Researcher: The target is a tail assembly chaperone from Rhizobiaceae, with this sequence: MTFKLFSELTFPWPVKVMEPDPAKPGRHILREFEVTFAILPPERIQASRDARLAILKKMDRKIVGEDGAEEPLGLDELKLIQAELEEHDKGAVQDVVRGWSKIVDADDGDKPIPFTDATFRALYAIERVKVGLLNAYEEAISQDRARLKN

The starting design is a 66-residue minibinder: SLFEEIKSKDPSEEELRRILSSRSPYAIRRLRNEGASEKFIEIAAYNLYKAKDDDEKLKEVLDFFQ

Predicted starting complex, target first:
């Protein structure tokens, strides 16, 4: 058997999406598709976490209120920080995803949806899919960290 | 609901911090940060307290932190 040196190692991972069950109000059903994740160098993962923490630390800012006193951030500033976090998280997931399977377009004859930057952005914009992708990302990173600790 | 609890109890900012501490998992999920840390609870309680007399603003603040 010949040792194969890959420039990048990848692995498949399930993405679980909770959808409302139209037949059972108040209940959900679990749908699933599969993504291919890349194994990134630990320093890139840590750099991503550090960048996220730097965004979160913007919450330590104070503003000057109407009476001249320092006050915590208001909703407008918090919305800007949240948008920055969401864009960071999207980029972090997109940076590690290399493909997917078992996603079809029900409105176009169940044709497979190809993996592109445009289709990634479209799926990520669907809240339940975004939640599934983020959970899958955290699971995959968490298992890799547990393996390294042991 | 947290909206109804705030309207019925008319809590102080300090009381809001205590109420939010018991509900921290929802704030964690929204922001995906270091958990419902004391900083996030402080900011949420401040903004809820400032908005408590304006139902539209209160709903907007609650929606942000859910």

How does it sit on the target?

Modeller: All structures and binding effects here come from computation, not measurement. On the binder's fourth helix, F40 and I43 rest against target M59, and I43 also meets L78. Binder Y46, N47 and K50 follow the target's E71 to L75 stretch. On the fifth helix, E60, F64 and F65 together cover target L75, L78, K79 and Q82, while L31, on the third, also reaches Q82.

Researcher: With that as the baseline, is the I43E variant going to bind worse?

Modeller: Yes, it is predicted to. Glutamate keeps the contact with target L78 but loses M59, although binder K39 picks up target D60. A charge probably sits poorly between those two hydrophobic side chains.

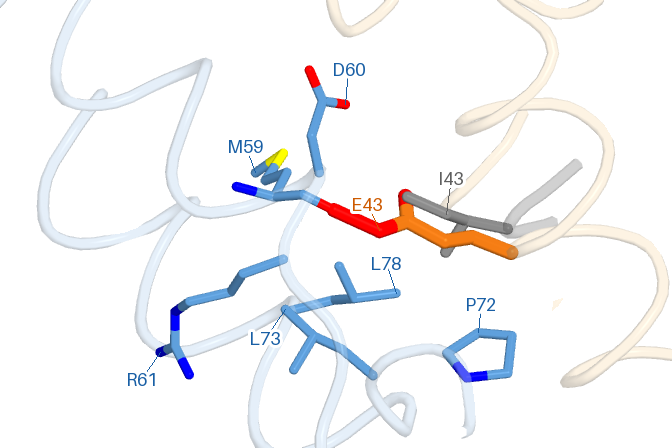
I43E, with the old side chain gray, the new one orange, and target residues including M59, D60 and L78 blue. Here and below, any dashes link polar atoms that lie close in one sampled model; the discussion ignores those that don't recur across predictions.

Researcher: Is binding preserved in the E60V variant?

Modeller: No, predicted binding falls sharply, with no reliable pose. E60 lies against target L75 and forms a salt bridge with K79. Valine cannot pair with that lysine, which may explain the loss.

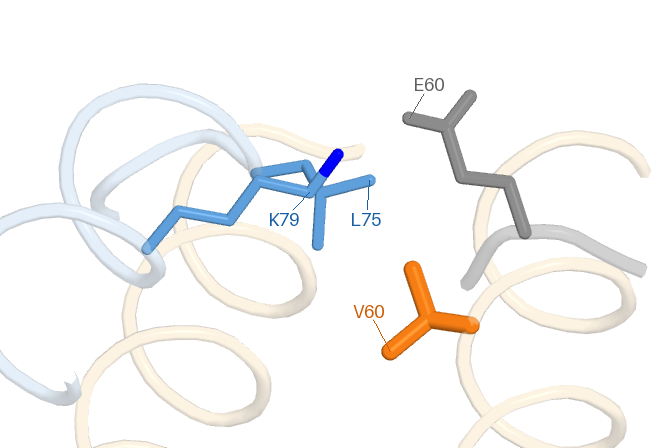
E60V laid onto the baseline pose, with target L75 and K79.

Researcher: Is R29M a tighter or a looser binder than the baseline?

Modeller: Neither; predicted affinity is about the same. Neither side chain holds a steady target contact from this third-helix position, and R29 stays.

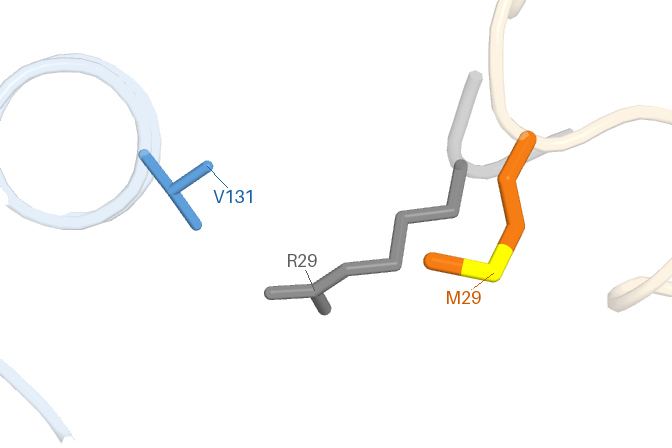
R29M, with target V131.

Researcher: Will E34R bind worse?

Modeller: Yes, far worse in the prediction, which cannot place the binder reliably. E34, on the fourth helix, only grazes target L56, so its contacts don't explain the cost of reversing the charge.

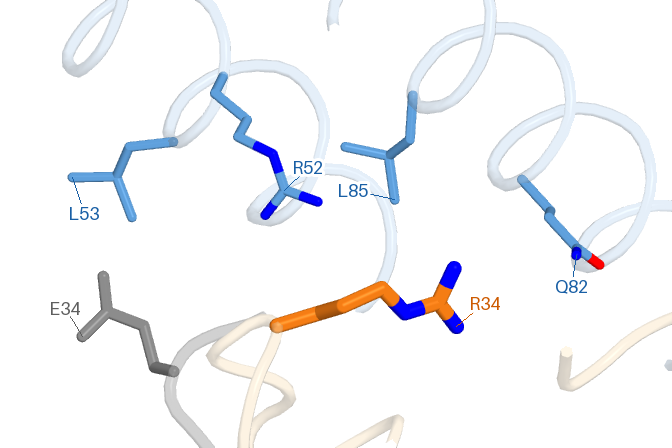
E34R laid onto the baseline pose, with target R52, L53, Q82 and L85.

Researcher: Does binding survive F65Q?

Modeller: No, modelled binding is greatly reduced, and the pose is uncertain. The phenylalanine ring rests on target L78, and polar glutamine is probably a poor cover for that leucine.

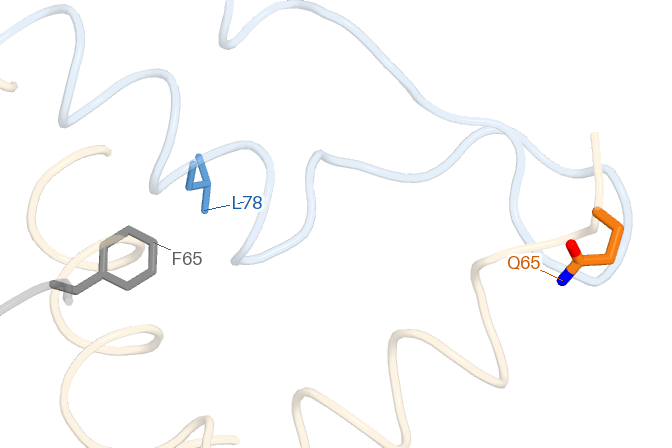
F65Q laid onto the baseline pose, with target L78.

Researcher: Is L31I tighter or looser?

Modeller: Neither; computed affinity roughly matches the baseline. Isoleucine meets target Q82 as leucine does. Binder R32 gains a salt bridge with target E138, without evident benefit, so L31 stays.

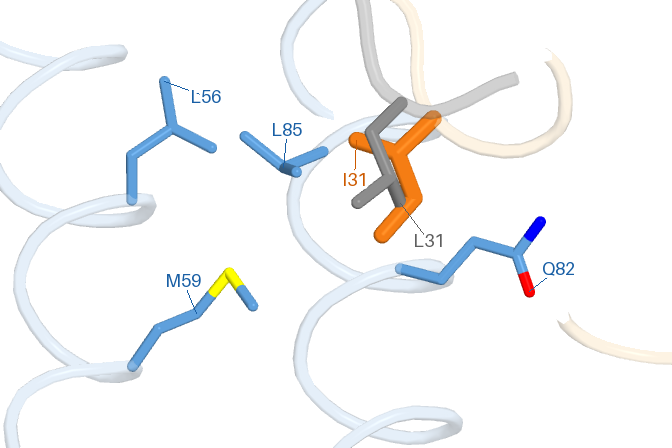
L31I, with target L56, M59, Q82 and L85.

Researcher: Will L31E, at the same position, bind worse?

Modeller: Yes, predicted binding is weaker. Glutamate loses target Q82 and finds no steady partner. Since isoleucine keeps that contact, hydrophobic bulk seems to matter here.

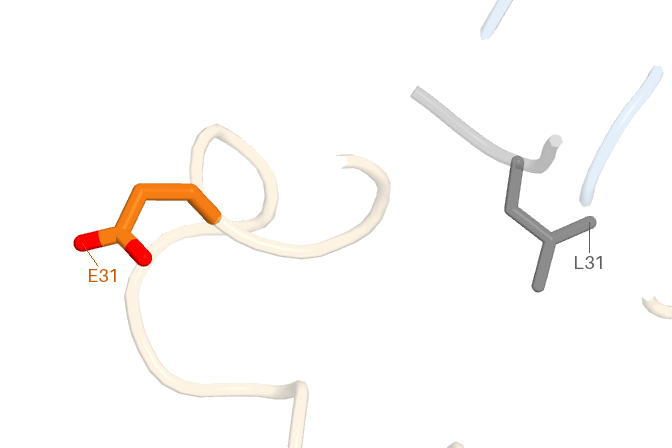
L31E, with the old binder laid onto the new pose and no target residue close enough to draw.

Researcher: Is binding preserved with R32L?

Modeller: No, it is predicted to drop steeply, leaving no dependable pose. R32 sits in a binder loop with no steady target contact in the baseline, so the contacts offer no explanation.

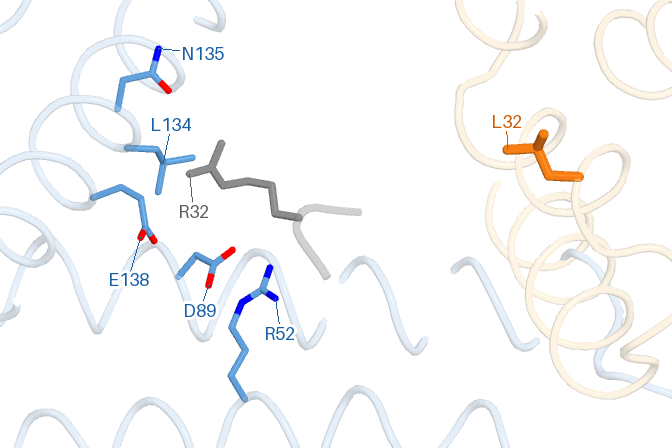
R32L laid onto the baseline pose, with target R52, D89, L134, N135 and E138.

Researcher: Does F64L make a tighter or a looser binder?

Modeller: Looser, as modelled. F64 spans target L75, L78, K79 and Q82, whereas leucine reaches only L78, and the pose shifts. Being hydrophobic is apparently insufficient without the breadth of the ring.

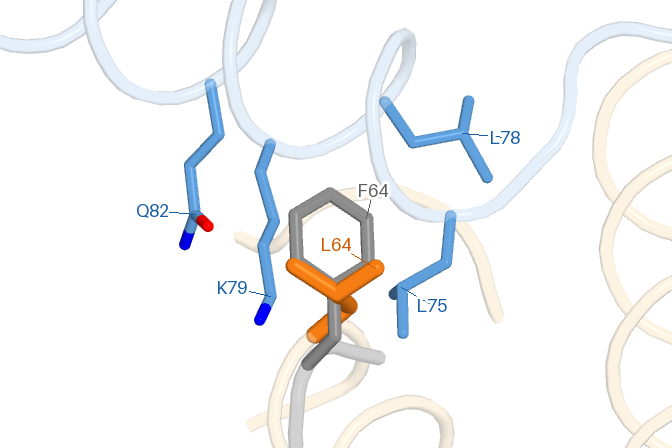
F64L, with target L75, L78, K79 and Q82.

Researcher: Is R29L going to bind worse?

Modeller: No, about equally in the prediction. Like arginine and methionine, leucine makes no lasting target contact here. The baseline is unchanged.

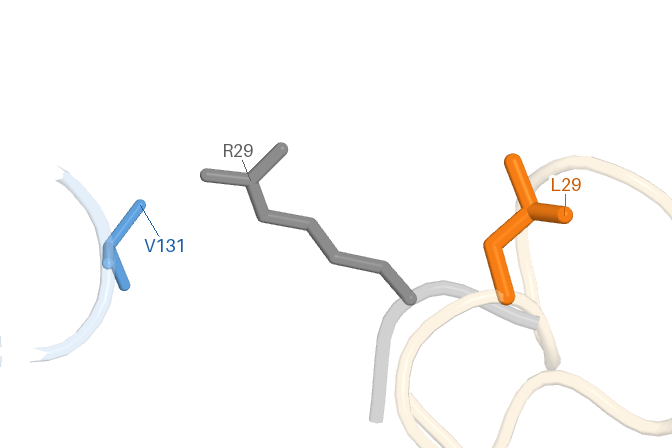
R29L, with target V131.

Researcher: Does P25G preserve binding?

Modeller: No, computed binding is reduced. Neither residue steadily touches the target from this loop, but the pose shifts and binder E60 loses both target L75 and its salt bridge with K79. Proline's rigidity may help position the binder in a way flexible glycine cannot.

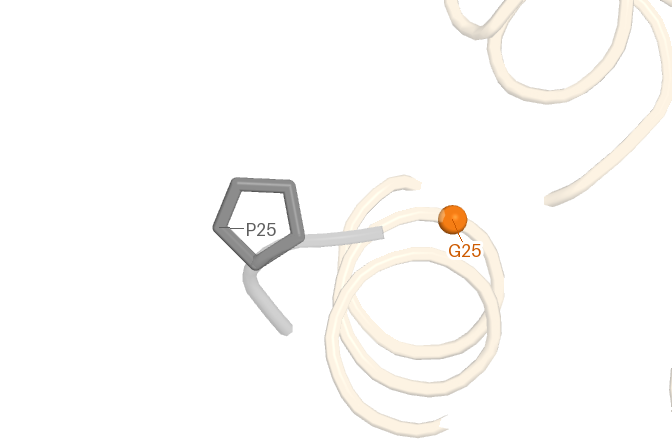
P25G, with the old binder laid onto the new pose and no target residue close enough to draw.

Researcher: Is E42D tighter or looser?

Modeller: Neither; expected affinity is about level. E42, on the fourth helix, only brushes target K62, so the shorter aspartate probably gives up little by having no steady contact. E42 stays.

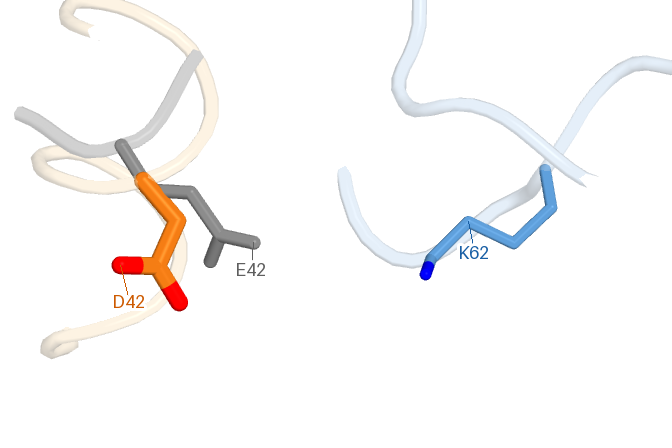
E42D, with target K62.

Researcher: Will I43L bind worse?

Modeller: No, it is predicted to bind better. Leucine keeps target M59 and L78 and adds L73. With its branch farther from the backbone, it seems to fit this hydrophobic patch better than isoleucine. This variant becomes the baseline.

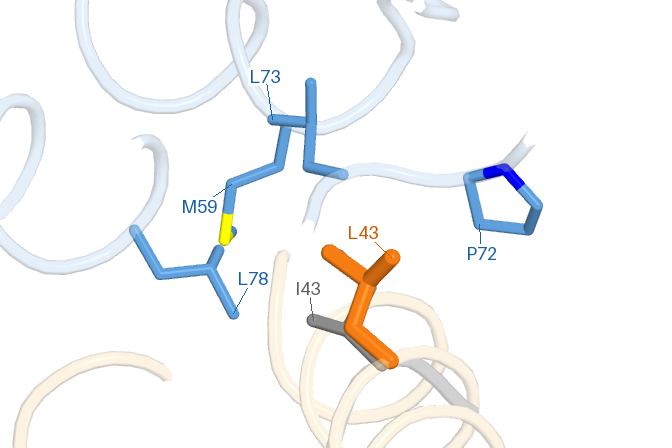
I43L, with target M59, P72, L73 and L78.

Researcher: Is binding preserved when F64E is added?

Modeller: No, predicted binding is far weaker, with no trustworthy pose. The ring spanning target L75, L78, K79 and Q82 gives way to a smaller, charged group. That probably sacrifices both breadth and hydrophobic packing, even with a lysine nearby.

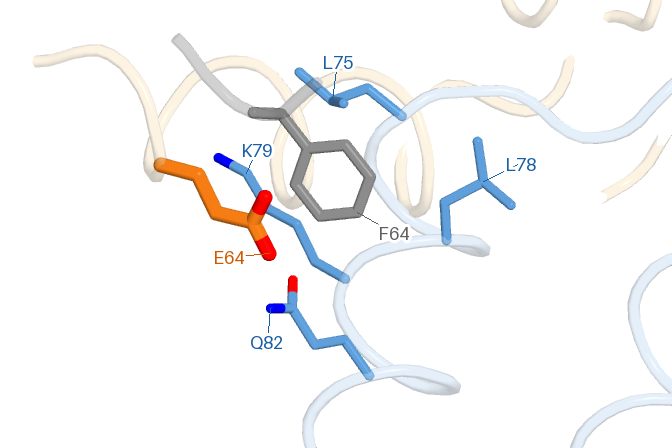
F64E laid onto the baseline pose, with target L75, L78, K79 and Q82.

Researcher: Is K50R tighter or looser than the baseline?

Modeller: Much looser in the prediction, and its placement is uncertain. K50 forms a salt bridge with target E71. Arginine keeps the positive charge, so its different shape may be responsible, but the contacts don't settle that.

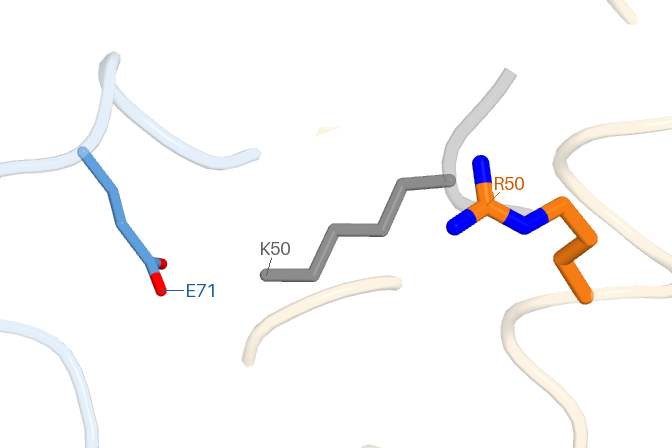
K50R laid onto the baseline pose, with target E71.

Researcher: Is N47L going to bind worse?

Modeller: No, modelled binding improves. Asparagine hydrogen-bonds to the backbone of target L73 and L75 and touches G74; leucine gives up those bonds and lies against G74 and L75. Elsewhere, binder Y26 gains target V131, while binder R30 gains a backbone hydrogen bond to target R52 and a salt bridge with E86. The benefit may come from local packing, those third-helix contacts, or both. N47L joins I43L in the baseline.

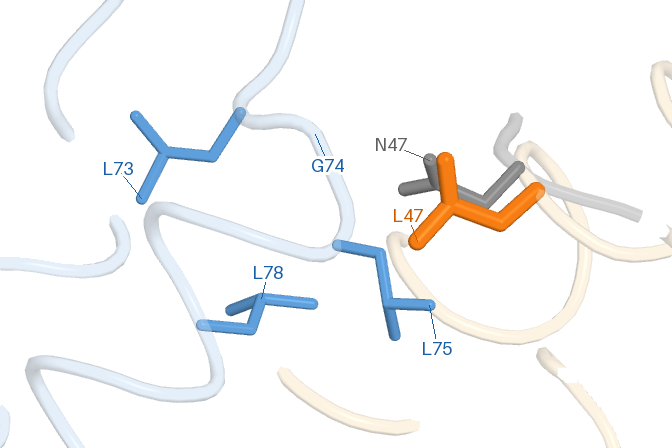
N47L, with target L73, G74, L75 and L78.

Researcher: Does L31I preserve binding on this baseline?

Modeller: No, predicted binding is greatly reduced. L31 now makes a backbone hydrogen bond to target R52, while isoleucine only grazes R52 and L56. Binder Y26, R30 and N33 also lose their respective contacts with target V131, E86 and L56. A replacement tolerated earlier seems to disturb the way the third helix now sits.

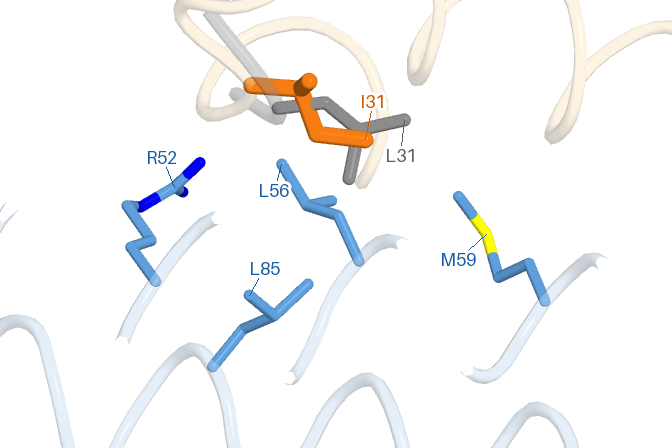
L31I, with target R52, L56, M59 and L85.

Researcher: Is K50N tighter or looser?

Modeller: Far looser, as computed. K50 has only a marginal contact with target E71 in this baseline, and asparagine has no steady one. Losing a positive charge near that glutamate may matter, though so slight a contact hardly explains so large a drop.

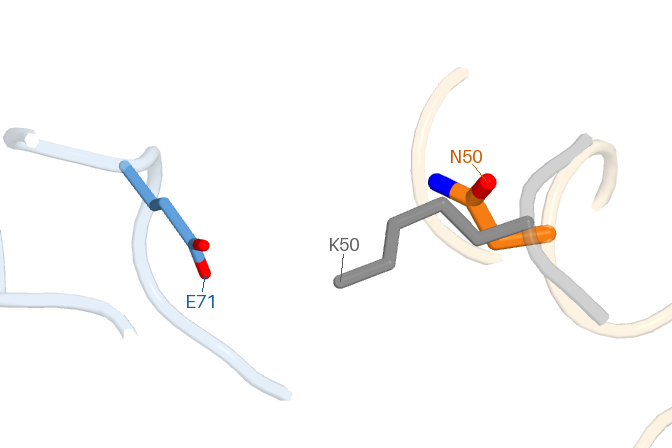
K50N, with target E71.

Researcher: Which design comes out best overall?

Modeller: The one carrying I43L and N47L, which is predicted to bind far better than the start and has a confidently modelled interface: SLFEEIKSKDPSEEELRRILSSRSPYAIRRLRNEGASEKFIELAAYLLYKAKDDDEKLKEVLDFFQ

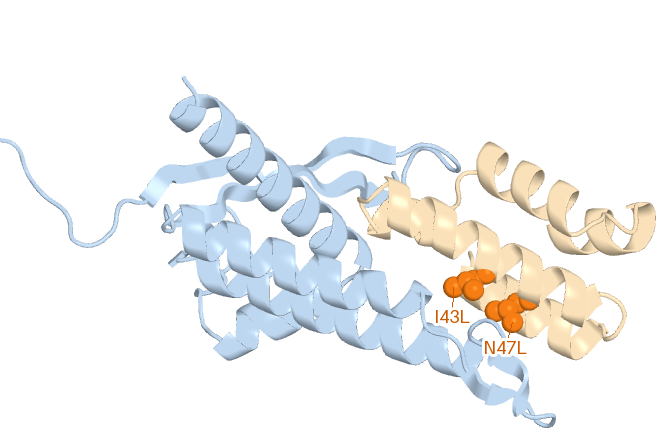
The final complex, with the target pale blue, the binder pale orange, and the I43L and N47L side chains as orange spheres.

Researcher: What does this target want from a binder?

Modeller: The predictions favor hydrophobic cover for target M59, L75 and L78, with leucines at binder positions 43 and 47 and phenylalanines at 64 and 65. Binder F40 and Y46 also contact the target, though no variant tests them. Around this core, the predictions favor glutamate at 60 opposite target K79, lysine specifically at 50 near target E71, and leucine at 31, whose neighbour R30 pairs with target E86.

They argue against glutamate at binder positions 31, 43 or 64, a smaller side chain at 64, and glutamine at 65. They also favor keeping binder P25, R32 and E34, despite little direct contact at the start, whereas positions 29 and 42 tolerate the replacements tried. Even a conservative replacement needs judging again once the surrounding interface changes.